# Swapping residues in an antibody against a Bacteroidales nuclease-domain protein

A tryptophan on a beta strand is the landmark of this site, with tyrosines and glutamates nearby and a helical stretch alongside. It belongs to our target, a Phage-Barnase-EndoU-ColicinE5/D-RelE like nuclease 3 domain-containing protein from Bacteroidales.

Target sequence: MRFTVTNGIKMDVEVTKSDLKTIASKNTQDNRFNAFKNKLAQDIRGFIEKAKYEGWREVIPGKHPETAYFAYFSRELGEKAYLCIRKIKNTGLFKPYAIIDQKTFDAEITNLRK

Starting antibody Fv: VH: QVQLVQSGAEVKKPGSSVKVSCKASGYNFTRYFINWVRQAPGQGLEYLGIIFALLGLYNYNEKFKGRVTITADKSTSTAYMELSSLRSEDTAVYYCARIGNYRLGVRKDEAVWGQGTMVTVSS VL: DVVMTQSPLSLPVTLGQPASISCRSSQSVVRSNGRILLYWFQQRPGQSPRRLIYQGSNRDSGVPDRFSGSGSGTDFTLKISRVEAEDVGVYYCMQGLDFPLTFGQGTKLEIK

All structures and effects here are computed: prediction, not experiment, decides each verdict.

Binder residues carry HC or LC for the heavy or light chain, and unmarked residues are the target's. Numbering is sequential along each chain. Each round makes one or more swaps in the best design so far, called the reference.

## Round 1: HC Arg31Lys, HC Arg103Asn and HC Leu104Phe

Both arginines form salt bridges with Glu58, and HC Arg103 also lies against the landmark, Trp56. Next to it in CDR-H3, HC Leu104 sits among Gly55, Trp56, Tyr72, Phe105 and Ile109.

The predicted effect is negative, so the starting design remains the reference. The variant has no reliable pose, and we cannot tell which swap is responsible.

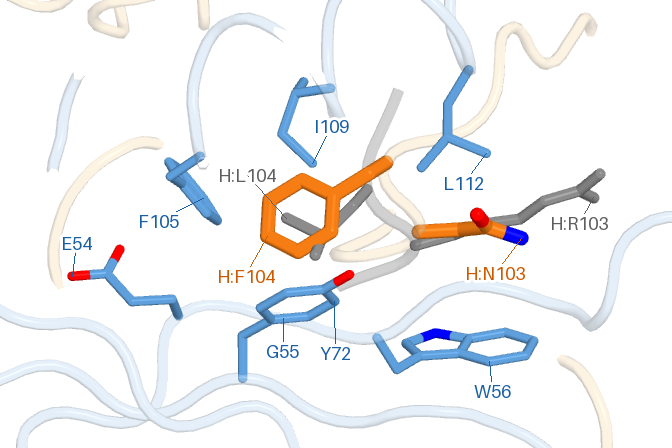
HC Leu104Phe and HC Arg103Asn near Trp56, Tyr72 and Phe105, with old side chains gray, new ones orange and target residues blue. Here and below, any dashes link polar atoms that lie close in one sampled model; the text follows the consensus of the predictions, so the two can differ.

## Round 2: LC Asn33Tyr

LC Asn33, in CDR-L1, only grazes Phe105 in the helical stretch.

This swap has a positive predicted effect and enters the reference. The tyrosine rests against Asp106 and Ile109 and hydrogen-bonds to Thr110, while HC Leu54 gains contact with Trp56. The larger side chain probably covers surface that asparagine cannot reach.

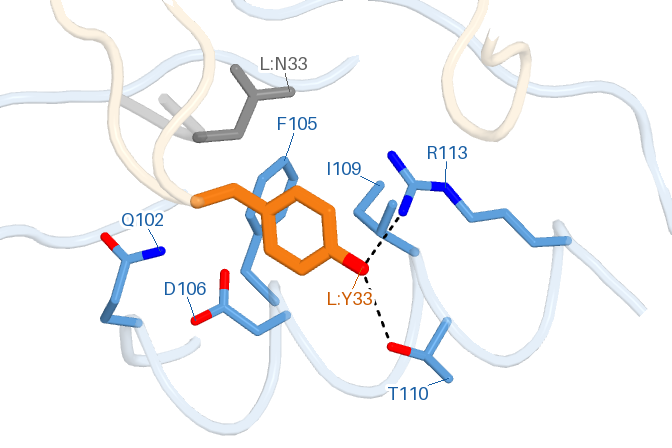
LC Asn33Tyr beside Phe105, Asp106, Ile109 and Thr110.

## Round 3: HC Leu104Phe

HC Leu104 occupies the largely hydrophobic pocket lined by Trp56, Tyr72, Phe105 and Ile109, and its backbone hydrogen-bonds to that of Trp56.

The predicted effect is neutral, and leucine stays. Phenylalanine keeps these contacts and adds Glu54, but touching more of the target brings no evident benefit.

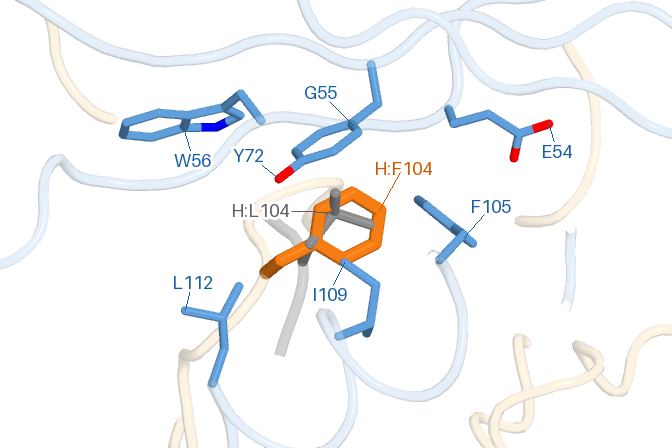
HC Leu104Phe among Glu54, Trp56, Tyr72, Phe105 and Ile109.

## Round 4: HC Leu57Met

In CDR-H2, HC Leu57 leans on Ile9 and Tyr53.

Here the predicted effect is positive, and methionine is carried forward. Its partners are the same, so the contacts do not explain the gain. A flexible, unbranched chain may simply fit this patch better.

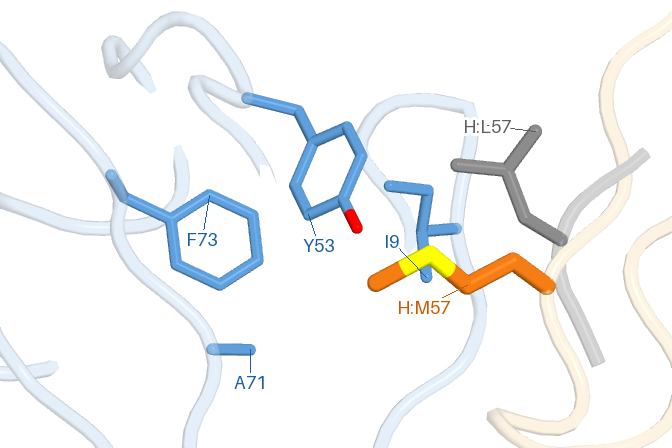
HC Leu57Met next to Ile9 and Tyr53.

## Round 5: HC Leu55Ile, HC Tyr102Phe and LC Tyr33Arg

HC Leu55 contacts Tyr53, Trp56 and Tyr69. HC Tyr102 lies against Tyr53 and pairs its backbone with Trp56, while LC Tyr33 now touches Phe105 and Ile109.

Together the swaps have a strongly negative predicted effect and are discarded. No dependable pose emerges. Altered branching, a lost hydroxyl or a new charge beside hydrophobic residues could each contribute.

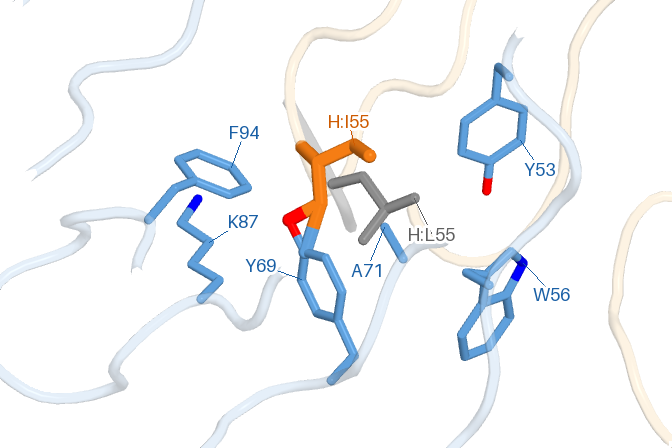
HC Leu55Ile near Tyr53, Trp56 and Tyr69.

## Round 6: HC Leu55Ile, HC Leu104Lys and LC Ser32Phe

Both leucines touch Trp56 and nearby aromatic rings, and LC Ser32 hydrogen-bonds to Gln102.

The reference stands, as the predicted effect is strongly negative. Again the binder cannot be placed with confidence. Burying lysine's charge in a hydrophobic pocket is a plausible cost, but HC Leu55Ile also appears in round 5, and no swap is isolated.

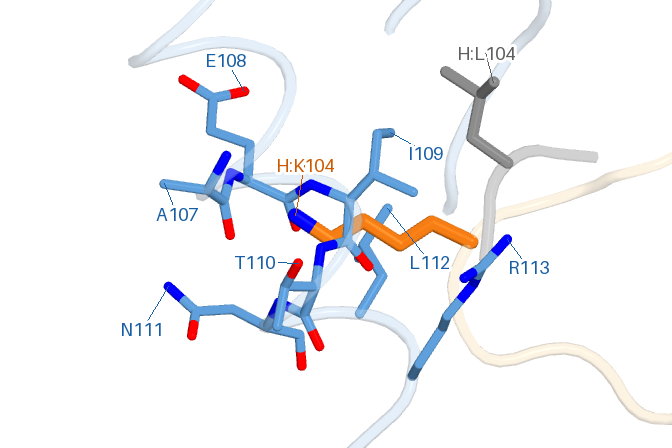
HC Leu104Lys, with the variant laid onto the earlier design's pose, near Ile109, Leu112 and Arg113.

## Round 7: HC Gly105Asn

HC Gly105, in CDR-H3, makes only glancing contact with Ile109, Leu112 and Arg113.

A negative predicted effect keeps glycine in place. Asparagine does reach Leu112, and HC Tyr102 picks up Gly55. The loop may need glycine's small size or backbone freedom more than these extra contacts.

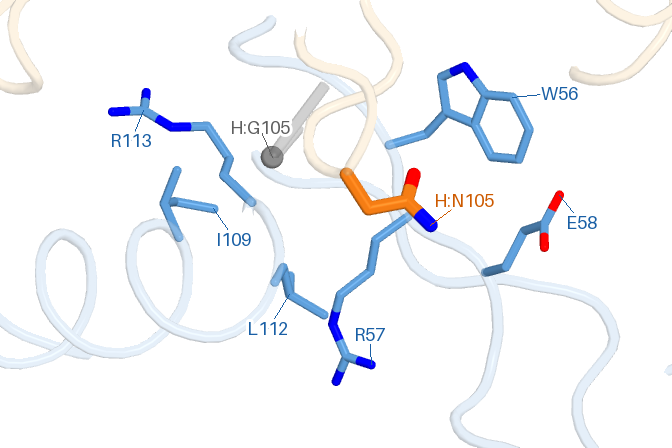
HC Gly105Asn near Trp56, Ile109, Leu112 and Arg113.

## Round 8: LC Leu97Asn

LC Leu97, in CDR-L3, just brushes Tyr53.

The swap is neutral in its predicted effect and is not adopted. Asparagine brushes Lys52 instead, and HC Arg107 no longer sits close to the like-charged Arg113. Position LC 97 seems too peripheral to matter much.

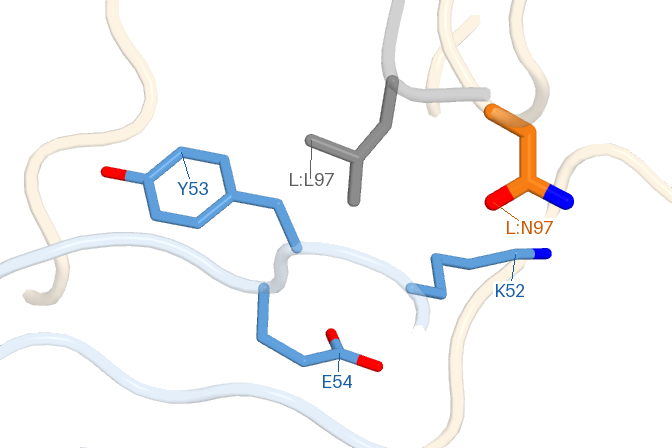
LC Leu97Asn beside Lys52, Tyr53 and Glu54.

## Round 9: LC Tyr33His

LC Tyr33 covers Phe105 and Ile109.

With histidine the predicted effect is neutral, so the reference keeps tyrosine. Histidine touches both residues and Asp106. This suggests that a ring against the helix matters more than tyrosine's hydroxyl.

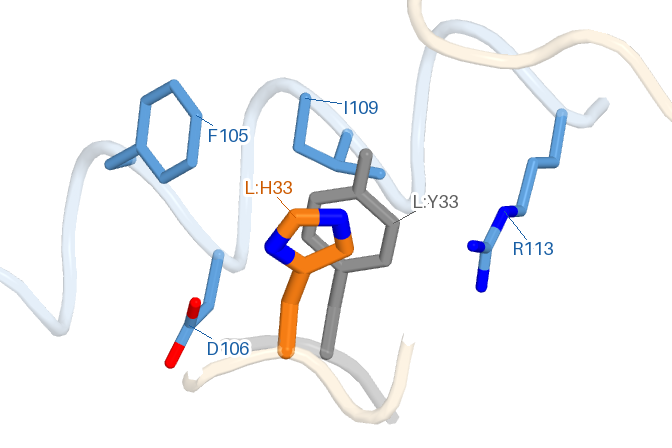
LC Tyr33His against Phe105, Asp106 and Ile109.

## Round 10: HC Arg103Asn

HC Arg103 lies along Trp56 and Glu58, forming a salt bridge with the latter.

The predicted effect is positive, giving a new reference. Asparagine keeps the Trp56 contact but gives up the salt bridge. Meanwhile the backbone of HC Leu104 gains a hydrogen bond to Arg113, and HC Arg107 trades its like-charge encounter with Arg113 for a hydrogen bond to that residue's backbone.

A better-seated loop may outweigh both the lost bridge and the new approach of LC Arg35 to Arg113. Notice that this swap was part of the negative trio in round 1: a group's outcome need not apply to each member.

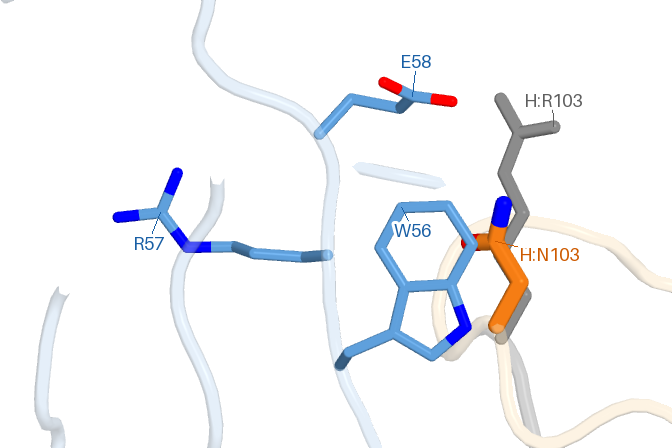
HC Arg103Asn beside Trp56, Arg57 and Glu58.

## Round 11: HC Arg107Thr, LC Leu37Arg and LC Leu97Asn

HC Arg107 touches Arg113 and bonds to its backbone. LC Leu37, in CDR-L1, has no consistent target contact, and LC Leu97 grazes Tyr53.

All three swaps join the reference, because their combined predicted effect is positive. HC Thr107 stays against Arg113 without the hydrogen bond, LC Arg37 bonds to the Glu54 backbone, and LC Asn97 skims Lys52. LC Arg31 also gains a hydrogen bond to the Tyr53 backbone and loses like-charge encounters with Lys52 and Lys80.

Better placement of positive charge is a likely explanation. LC Leu97Asn alone is neutral in round 8, which points toward the other two swaps without separating them.

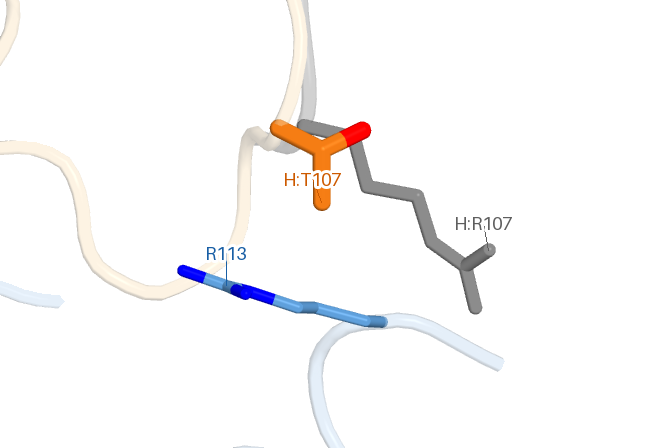
HC Arg107Thr next to Arg113.

## Round 12: HC Leu104Phe

HC Leu104 still fills its pocket, and its backbone now bonds to both Trp56 and Arg113.

This time the predicted effect is strongly negative, and leucine is retained. Phenylalanine keeps the pocket contacts and adds Glu54, but the Arg113 bond disappears. Despite some new packing elsewhere, HC Leu55 loses its backbone bond to Lys87 and HC Asn59 lets go of Gly8.

Compare round 3, where the same swap is neutral and there is no such Arg113 bond to lose. The intervening swaps may have seated the loop in a way that leaves less room for a ring.

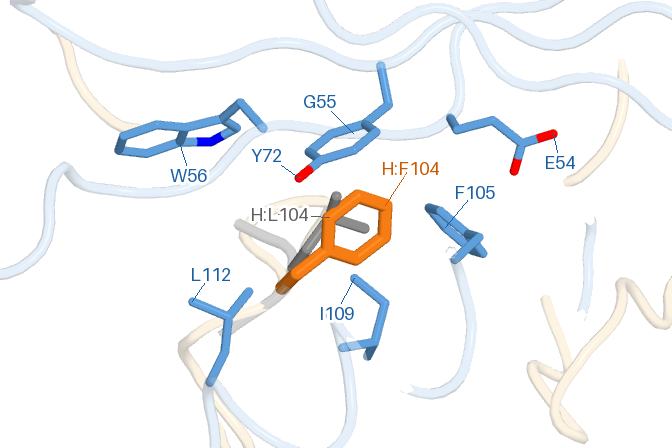
HC Leu104Phe among Glu54, Trp56, Tyr72, Phe105 and Ile109.

## Round 13: HC Asn103Val

HC Asn103 rests on Trp56.

Valine has a strongly negative predicted effect and is dropped. It still touches Trp56, and LC Tyr33 gains contact with Arg113, but HC Leu104 loses its bond to Arg113. Unlike arginine and asparagine, valine branches next to the backbone, which may distort the loop.

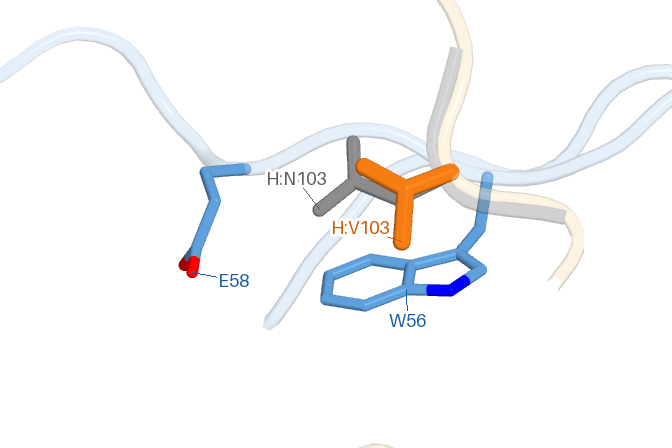
HC Asn103Val beside Trp56 and Glu58.

## Round 14: HC Leu104Tyr

HC Leu104 contacts Gly55, Trp56, Tyr72, Phe105 and Ile109, with its backbone bonded to Trp56 and Arg113.

The predicted effect is strongly negative, leaving the reference unchanged. Tyrosine touches only Glu54, Phe105 and Ile109, and both backbone bonds vanish. Some packing appears elsewhere, but the CDR-H2 links to Lys87 and Gly8 are lost as in round 12. The pocket probably cannot accommodate a long ring with a polar tip.

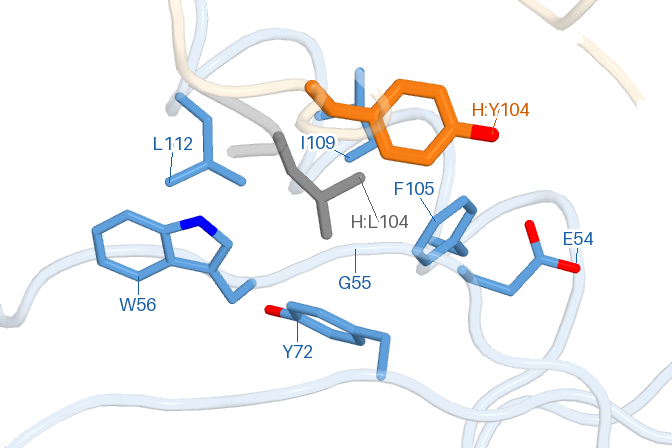
HC Leu104Tyr near Glu54, Trp56, Phe105 and Ile109.

## The resulting design

The best design is the reference from round 11. It carries HC Leu57Met, HC Arg103Asn, HC Arg107Thr, LC Asn33Tyr, LC Leu37Arg and LC Leu97Asn. Relative to the start, the predicted effect is strongly positive, and the interface is modelled with confidence.

Final sequence: VH: QVQLVQSGAEVKKPGSSVKVSCKASGYNFTRYFINWVRQAPGQGLEYLGIIFALLGMYNYNEKFKGRVTITADKSTSTAYMELSSLRSEDTAVYYCARIGNYNLGVTKDEAVWGQGTMVTVSS VL: DVVMTQSPLSLPVTLGQPASISCRSSQSVVRSYGRIRLYWFQQRPGQSPRRLIYQGSNRDSGVPDRFSGSGSGTDFTLKISRVEAEDVGVYYCMQGNDFPLTFGQGTKLEIK

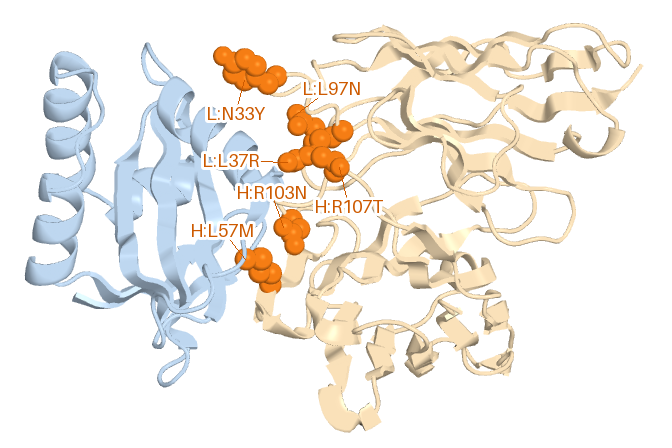
The whole final complex, with the target pale blue, the binder pale orange and side chains that differ from the start as orange spheres.

## What this target wants from a binder

The predictions favor an interface built around Trp56. HC Tyr102 and HC Leu104 pair with its backbone, while HC Phe52, HC Leu55 and HC Asn103 pack against it. In CDR-H3, the preferred residues among those tried are a small polar asparagine at HC 103, an aliphatic leucine at HC 104 and glycine at HC 105.

Around this core, the predictions favor flexible, hydrophobic methionine at HC 57 against Ile9 and Tyr53, and a ring at LC 33 against the helix. Complementary charges line the edge: HC Arg31 meets Glu58, LC Arg31 and LC Arg35 meet Glu54, and LC Asp98 meets Lys52. Uncharged HC Thr107 beside Arg113 and LC Arg37 at the Glu54 backbone are supported only as part of a group.

The predictions argue against valine at HC 103, asparagine at HC 105, aromatic rings at HC 104 in the refined loop and, less certainly, a charge in that pocket. Swaps that add contacts while disrupting the backbone hydrogen bonds of CDR-H3 are expected to weaken binding.